Target, the bacterial protein NosL: MKKILLACVLLSSLLFSYSMDYDKESECLVRKIKVHKGPQWVSKIELLDGKKLFFSSPKSMFEFYHQPGRWFDIGVKSEDDFKEILVMDYNSLQPINAKGAFYVYGSSVTSPAGDDLVPFKSYEDAQAFAKKYNGKRVFAFSDVKESLIRLLNNKL

Starting design, an 84-residue minibinder: SIYRMIQRAFLPVFLDLRKDLKEFMRKGEYPLSEDSKRLADKIIADLDRIARGEILSDREMYILLQRLAEFAGVLQYVAAQAAQ

Predicted structure:
């Protein structure tokens, strides 16, 4: 398992040019609020056609990710249309690959969208934050299901 | 293109990963979700193409590298659960 993990980390580190390139007029696609007011929370999806989508929080990004057809004018047909997905590492305020990040659920920290997921570049950082801020669980990207997003939105 | 140079420069790493990932999936020592199994299958399909000498397009290589980042997260999560 360690050899596979090291190879995955090495090869994925070759993804270049993480750019959280919103401006002060950029709005969250889901919540319609200005994203620049919460820079530690901003998420981005760039499509293969070059379209850039910004989100005011990780929860908001996952709402789109799980049901992109609700925004039919965007034209996403499958996750294969996603060129790049970024979140901000909470500790360093640097953009990171969302698919390799870890997400703390249930902490005392809230985003512009309310109860939310707090993203980290490593599992160790996520665990440390969870201990300090009463986080209930740490999720990998692939384990953030639509039902968790509904729970964060108080729809259960 | 830079992604074609990546495939060429890191070919031994891709081939070793293919071998190790196939063995990891075959052994089944760790519980993986169905989504994680599908992710691994998509990665293996592209690694099989690389092993056959196919040159992935820039888009295909980018998608493969993205999936490797996601699978690294799966492995870290599974390892952490096994340590508890």
């Amino acid at each position: 398992m360690k050899k596979i993990l090291l190879a995955c980390v090495l090869l994925s580190s070759l993804l270049f040019s993480y750019s959280m390139d919103y401006d002060k007029e950029s709005e969250c696609l889901v919540r319609k609020i200005k994203v620049h007011k919460g820079p530690q929370w901003v998420s981005k999806i760039e499509l293969l056609d070059g379209k850039k989508l910004f989100f005011s929080s990780p929860k908001s990004m996952f709402e789109f990710y799980h049901q992109p057809g609700r925004w039919f004018d965007i034209g996403v047909k499958s996750e294969d249309d996603f060129k790049e997905i970024l979140v901000m590492d909470y500790n360093s305020l640097q953009p990171i690959n969302a698919k390799g990040a870890f997400y703390v659920y249930g902490s005392s920290v809230t985003s512009p969208a309310g109860d939310d997921l707090v993203p980290f570049k490593s599992y160790e950082d996520a665990q440390a934050f969870a201990k300090k801020y009463n986080g209930k669980r740490v999720f990998a990207f692939s384990d953030v299901k639509e039902s968790l997003i509904r729970l964060l939105n108080n729809k259960l | 293109s830079i992604y074609r140079m990546i495939q060429r420069a890191f070919l031994p790493v891709f081939l070793d990963l293919r071998k190790d990932l196939k063995e990891f999936m075959r052994k089944g020592e760790y519980p993986l979700s169905e989504d994680s199994k599908r992710l691994a299958d998509k990665i293996i399909a592209d690694l099989d193409r690389i092993a056959r000498g196919e040159i992935l397009s820039d888009r295909e290589m980018y998608i493969l590298l993205q999936r490797l980042a996601e699978f690294a997260g799966v492995l870290q999560y599974v390892a952490a659960q096994a340590a508890q």

The site centres on the target's hydrophobic N-terminal stretch, from M1 to F16, most of which is helical. Binder helices 1 and 3 lie against it, and helix 3 also reaches target N97, K99, F102 and Y123. Nothing here was measured: all structures and outcomes are computed predictions.

Each candidate makes a few side-chain swaps in the parent, the best design so far, and is compared with it. Swaps always refer to binder residues.

## Candidate 1

The swaps are L21D in helix 1, Y30H in the following loop and V74L in helix 3. Y30 rests on target M1, while L21 and V74 only graze target I4 and S142, respectively.

Predicted affinity is lower, so the starting design remains the parent. No reliable pose emerges to show new contacts. A charge at position 21, near the hydrophobic target helix, is one possible cause.

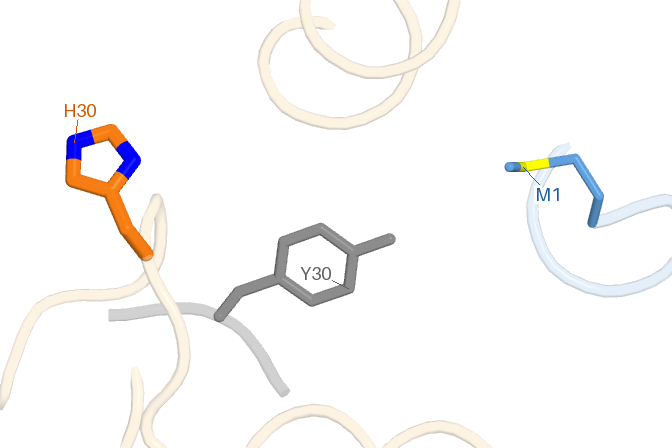
Y30H beside target M1, with the old side chain in gray, the new one in orange and the target in blue. Only one of the repeated predictions is pictured each time, with dashes for its possible hydrogen bonds; a bond that most other predictions lack is treated as absent in the text.

## Candidate 2

F10Y adds a hydroxyl to a helix 1 ring lying on target L11 and L14. K37E reverses a helix 2 charge that has no steady target partner.

Predicted binding is essentially unchanged, and the parent stays. Y10 covers the same leucines and E37 finds no partner, suggesting that position 10 accepts either ring.

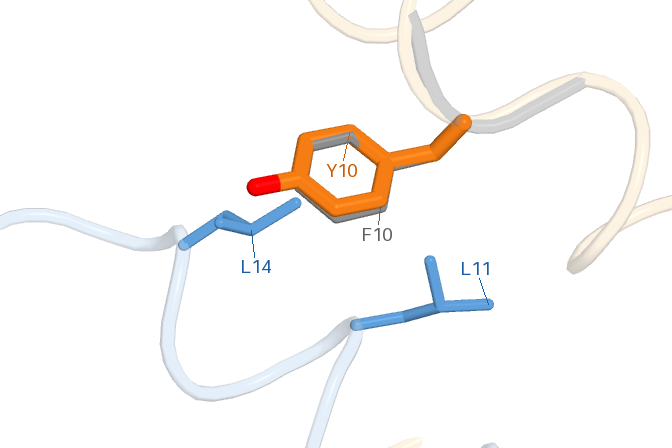
F10Y with target L11 and L14, the old binder superimposed on the new pose.

## Candidate 3

R67M, E70N and F71H all fall in helix 3. R67 has no lasting target contact, E70 lies against target K99, and F71 brushes target I4 and C8.

Predicted binding is greatly reduced, and the binder cannot be placed with confidence. Removing an acid beside a lysine may hurt, as may a more polar ring beside the target helix, but the effects cannot be separated.

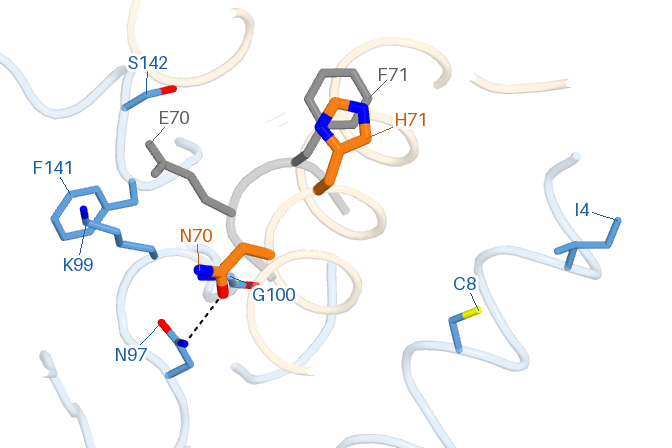
E70N and F71H among target residues including I4, C8 and K99.

## Candidate 4

L68R replaces a helix 3 leucine seated on target C8 and L11. Y77F trims the hydroxyl from a ring that lightly touches target F102, V138 and D143.

The pair gives far lower predicted affinity and no dependable pose. Arginine is a plausible cause, since burying a charge against nonpolar side chains is costly, though Y77F may contribute.

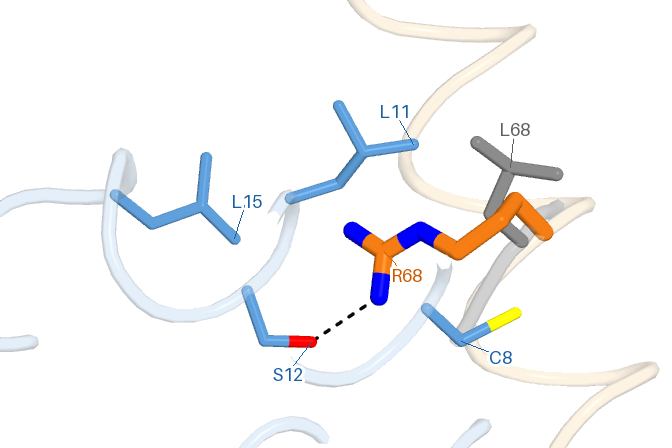
L68R with target C8, L11, S12 and L15.

## Candidate 5

F14V and F24R replace two helix 1 rings, the first on target L11 and the second on target M1 and I4. R67H changes a residue with no steady contact.

Predicted binding is reduced, and the binder's placement becomes uncertain. The loss may reflect poorer hydrophobic cover for the target helix, as valine is smaller than phenylalanine and arginine is charged.

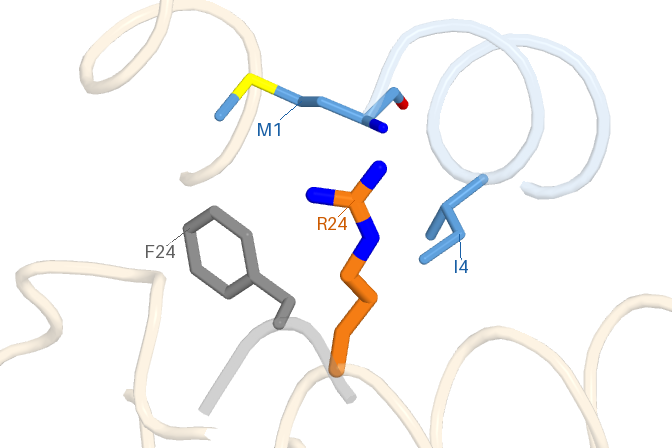
F24R beside target M1 and I4.

## Candidate 6

Helix 3 receives Q66L, A69S and A79E. Q66 hydrogen-bonds to target N97, A69 skims target S12, N97 and G100, and A79 just reaches target M1.

Predicted affinity is higher, and this candidate becomes the parent. L66 meets target Y18 and has a backbone hydrogen bond with N97, S69 adds its own bond to N97, and E79 rests on target M1. Nearby, binder Q76 bonds to the backbone of target Y123, and Y77 settles onto target F102 and A140. Helix 3 appears better seated, although no single swap can take the credit.

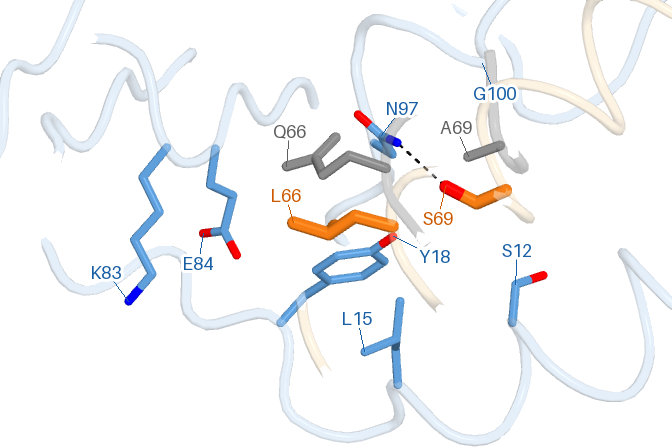
Q66L and A69S with target residues including S12, Y18 and N97.

## Candidate 7

A72Q lengthens a helix 3 residue in light contact with target L5, C8 and V9. Q81M replaces a glutamine that grazes target Y123.

With predicted binding improved, both swaps pass into the parent. Q72 touches target V9 and hydrogen-bonds to the backbone of G100, M81 lies on target Y123, and binder Q76 gains contact with target S122. Methionine suits an aromatic neighbour, but either swap could explain the gain.

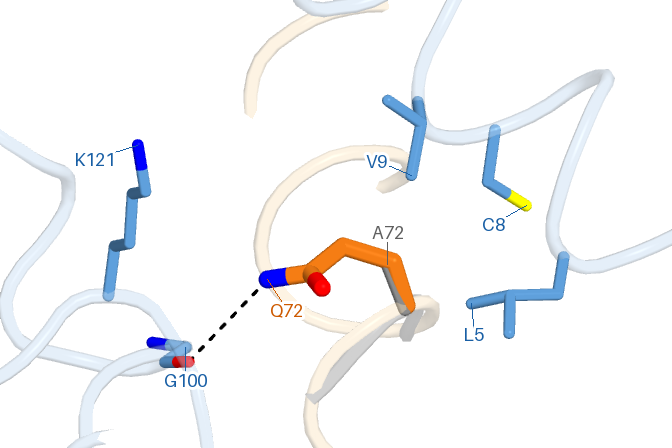
A72Q with target L5, C8, V9, G100 and K121.

## Candidate 8

R59I removes a positive charge in helix 3 near target K83. Q76H replaces the glutamine that touches target L5, F102 and S122 and bonds to the backbone of Y123.

Predicted affinity is much lower, and neither swap is kept. I59 contacts K83, and H76 touches L5, F102 and Y123 without the hydrogen bond. Binder Y77 also leaves target F102 and A140. Histidine may be unable to reproduce glutamine's bonding geometry, unsettling this end of the helix.

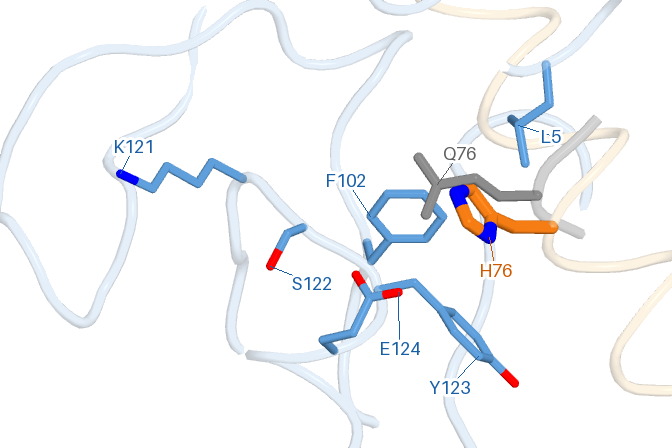
Q76H among target residues including L5, F102, S122 and Y123.

## Candidate 9

L17V shortens a helix 1 side chain lying on target I4 and A7. Q76K puts lysine in place of the glutamine bonded to the backbone of target Y123.

The result is sharply reduced predicted binding, with no trustworthy pose. This second loss involving position 76 suggests that its neutral amide matters, although valine may also fit position 17 poorly.

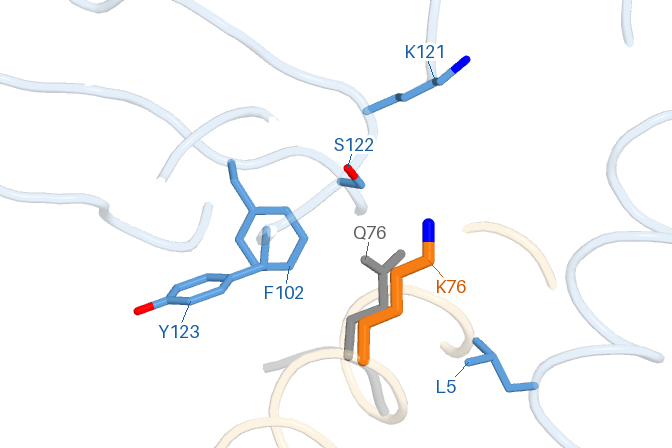
Q76K superimposed on the parent's pose, near target L5, F102, S122 and Y123.

## Candidate 10

This candidate combines F10T, E70Y and F71L. In the parent, F10 spans target L11 and L14, E70 meets target K99, and F71 grazes target I4 and C8.

Predicted affinity is lower. T10 reaches only L11, Y70 stays on K99, and L71 rests on C8, while binder Q72 loses its bond to target G100. Uncovering L14 or removing the acid beside K99 could account for the decline.

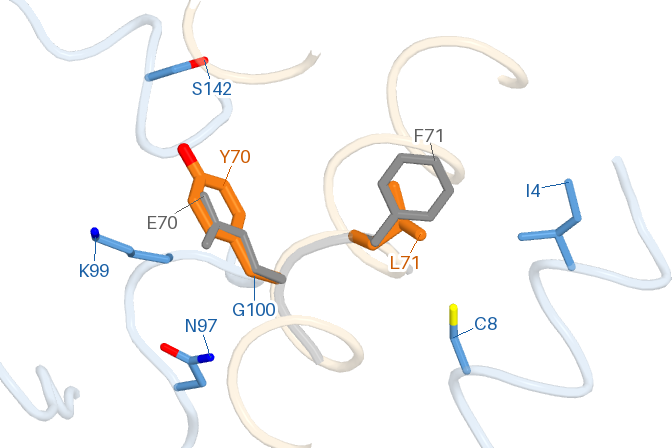
E70Y and F71L with target residues including I4, C8 and K99.

## Candidate 11

D20G removes a helix 1 side chain resting on target I4. L66V alters a residue that, in this parent, touches target L15 and has a backbone hydrogen bond with N97.

Together they leave predicted binding greatly reduced. G20 hardly reaches I4, and V66 keeps L15 but loses the N97 bond. Glycine and the β-branched valine both form helices relatively poorly, which may compound the lost contacts.

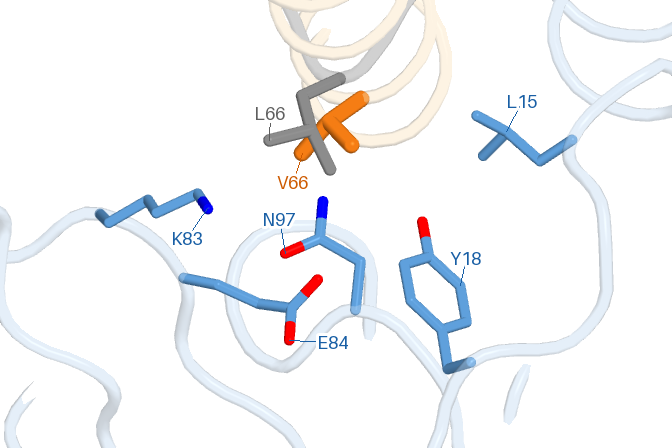
L66V with target L15, Y18, K83, E84 and N97.

## Candidate 12

R59E reverses the positive charge close to target K83. Q72A restores the original alanine in place of the glutamine that touches target V9 and bonds to G100.

Predicted affinity is far higher, making this the new parent. E59 only brushes K83, and A72 lightly touches target L5, C8 and V9. Elsewhere, binder Y3 hydrogen-bonds to target S17, Y62 meets target E84, and I63 meets K83.

Relief of charge repulsion may let helix 3 settle closer. Yet candidate 8 also removes R59 and fares badly, perhaps through its other swap, and the contribution of Q72A is not isolated. The bond to G100 is evidently dispensable here.

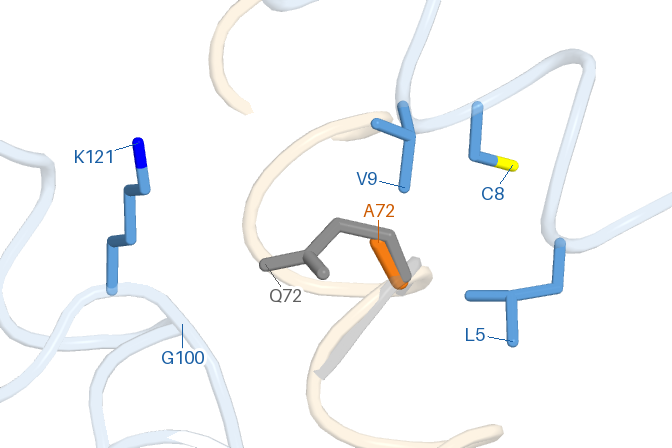
Q72A with target L5, C8, V9, G100 and K121.

## Candidate 13

F10Y returns at the ring covering target L11 and L14, now with S69E, which replaces the serine bonded to target N97.

Predicted binding is strongly reduced, so the parent stands. Y10 keeps both leucines, and E69 touches target S12 and bonds to Y18 and N97. However, binder Y3 loses target S17 and I63 loses target K83. Since F10Y appears harmless in candidate 2, suspicion falls on glutamate, whose size or charge may outweigh its hydrogen bonds.

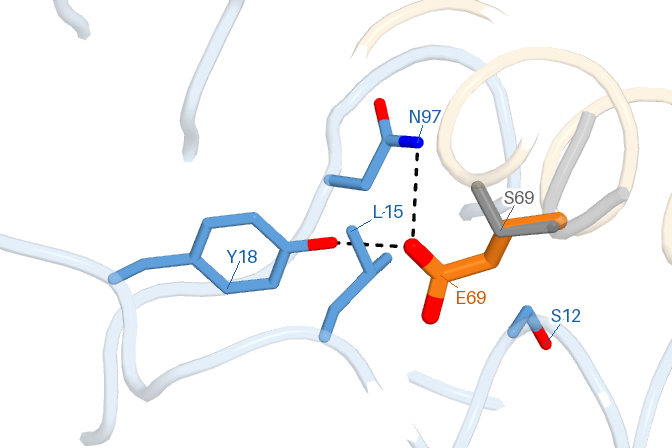
S69E with target S12, L15, Y18 and N97.

## Candidate 14

Here F10Y accompanies I2R and L66A. I2 lies on target F16 and F10 on its two leucines. L66 now contacts target Y18 and E84, with its backbone bond to N97.

A much lower predicted affinity follows. R2 and Y10 keep their partners, but A66 scarcely reaches target L15 and N97, and binder S69 loses its N97 bond. As with valine, a smaller residue at 66 may leave this patch underfilled, though the charge at position 2 could also matter.

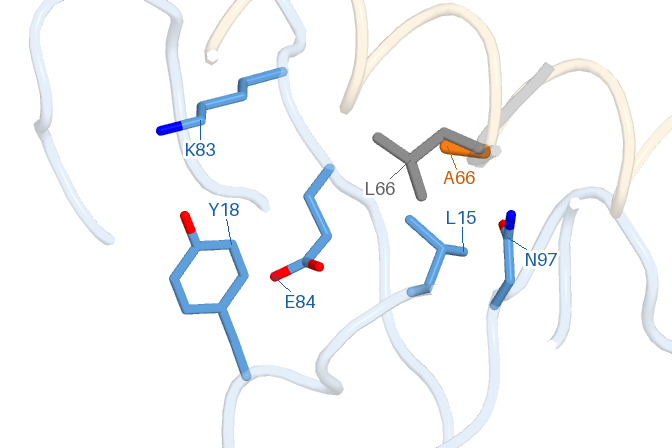
L66A with target L15, Y18, K83, E84 and N97.

## Candidate 15

S69Y and A72W put aromatic rings on successive turns of helix 3. S69 bonds to target N97, and A72 sits lightly against target L5, C8 and V9.

Predicted binding is reduced by a wide margin. Y69 touches target S12, Y18 and N97 without a hydrogen bond, and W72 lies on L5 and V9. Binder L68 loses C8 and Q76 loses L5, suggesting that the rings wedge the helices apart.

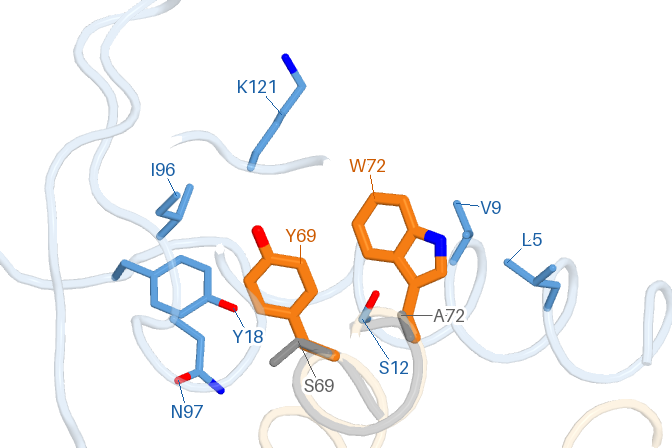
S69Y and A72W with target residues including L5, V9, Y18 and N97.

## Candidate 16

I63F enlarges the helix 3 residue resting on target K83. E79Q neutralizes one that touches target M1 and forms a salt bridge with K2.

Predicted affinity is about the same, and the parent is retained. F63 stays on K83 and Q79 on M1, while the salt bridge disappears, as does the packing of binder Y62 against target E84. Unless the swaps offset each other, the bridge seems to add little.

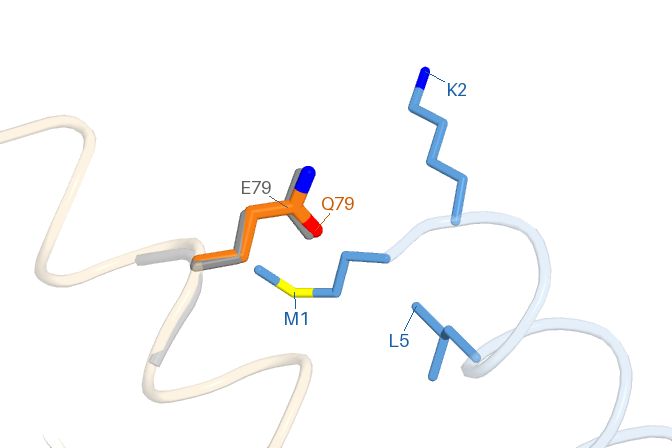
E79Q beside target M1, K2 and L5.

## Candidate 17

Y77K and A80I alter the far end of helix 3. Y77 contacts target F102, Y123, A140 and D143, hydrogen-bonding to the last, and A80 sits against Y123.

Predicted affinity is far lower. Neither new residue holds a steady contact, and the binder shifts, with its Y62 moving from target E84 to Y18. Losing the ring may remove an anchor, while isoleucine may be too bulky for alanine's place.

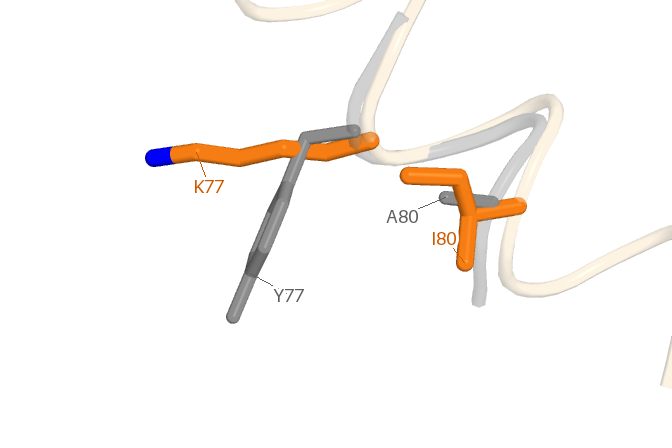
Y77K and A80I, with the old binder superimposed on the new pose and no target residue near enough to draw.

## Candidate 18

The swaps are I2K, L68P and Y77E. I2 touches target F16, L68 lies on target C8 and L11, and Y77 occupies the patch around target F102 and D143.

Predicted binding is severely reduced, and no pose is reliable. Proline probably disrupts helix 3, glutamate could repel D143, and lysine brings charge to a nonpolar contact. Any of these might contribute.

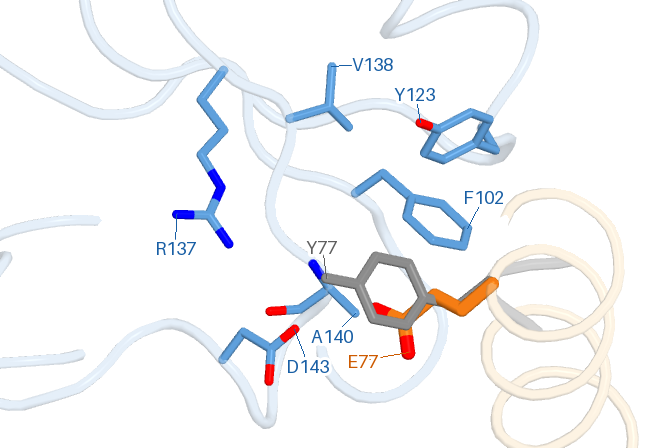
Y77E superimposed on the parent's pose, near target F102, Y123, A140 and D143.

## Candidate 19

F10L and F14H change neighbouring rings on helix 1. Both phenylalanines lie on target L11, and F10 also covers target L14.

Predicted affinity is lower, and the swaps are dropped. Both new residues touch L11, but position 10 no longer reaches L14, just as with threonine. A ring may be needed to span both leucines, although histidine's polarity could share the blame.

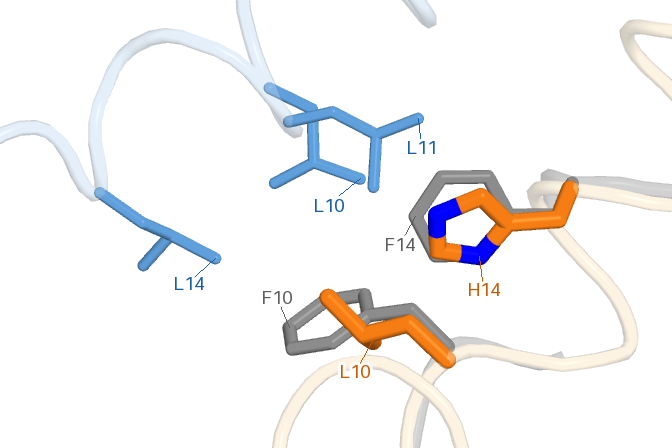
F10L and F14H with target L10, L11 and L14.

## The resulting design

Candidate 12 is the best overall, with far higher predicted affinity than the start and a confidently modelled interface. It carries R59E, Q66L, A69S, A79E and Q81M, with position 72 back at alanine.

Final sequence: SIYRMIQRAFLPVFLDLRKDLKEFMRKGEYPLSEDSKRLADKIIADLDRIARGEILSDEEMYILLLRLSEFAGVLQYVEAMAAQ

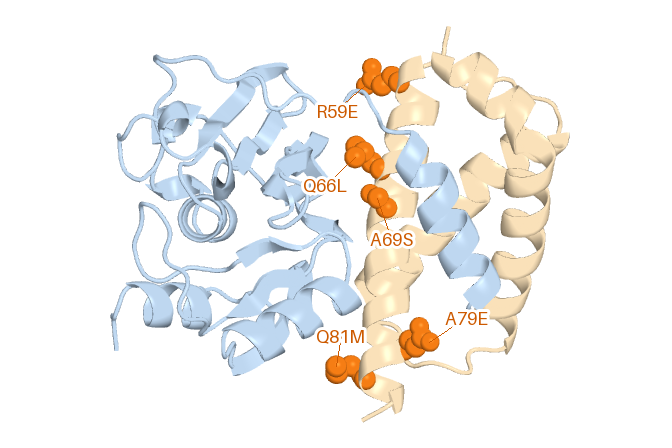
The final complex, with the target in pale blue, the binder in pale orange and side chains that differ from the start as orange spheres.

## What NosL wants from a binder

The predictions favor hydrophobic cover along the target's N-terminal stretch, supplied by binder I2, I6, F10, V13, F14, L17 and F24 in helix 1 and L65, L68 and L75 in helix 3. Position 10 does best with phenylalanine or tyrosine.

On helix 3, they favor leucine at 66 and a small hydrogen-bonding serine at 69, both beside target N97. Glutamine at 76 bonds to the backbone of target Y123, tyrosine at 77 combines ring packing with a bond to target D143, and alanine suffices at 72 and 80. Glutamate appears preferable to arginine at 59, near target K83, while 63 and 79 seem tolerant. Because the swaps come in groups, these preferences are inferences.

The predictions argue against charge or proline at 68, bulky residues at 69 and 72 together, shrinking 66, and replacing Q76 or Y77. They also disfavor stripping hydrophobic side chains from helix 1, and gaining a local contact at the expense of the fit along the rest of the interface.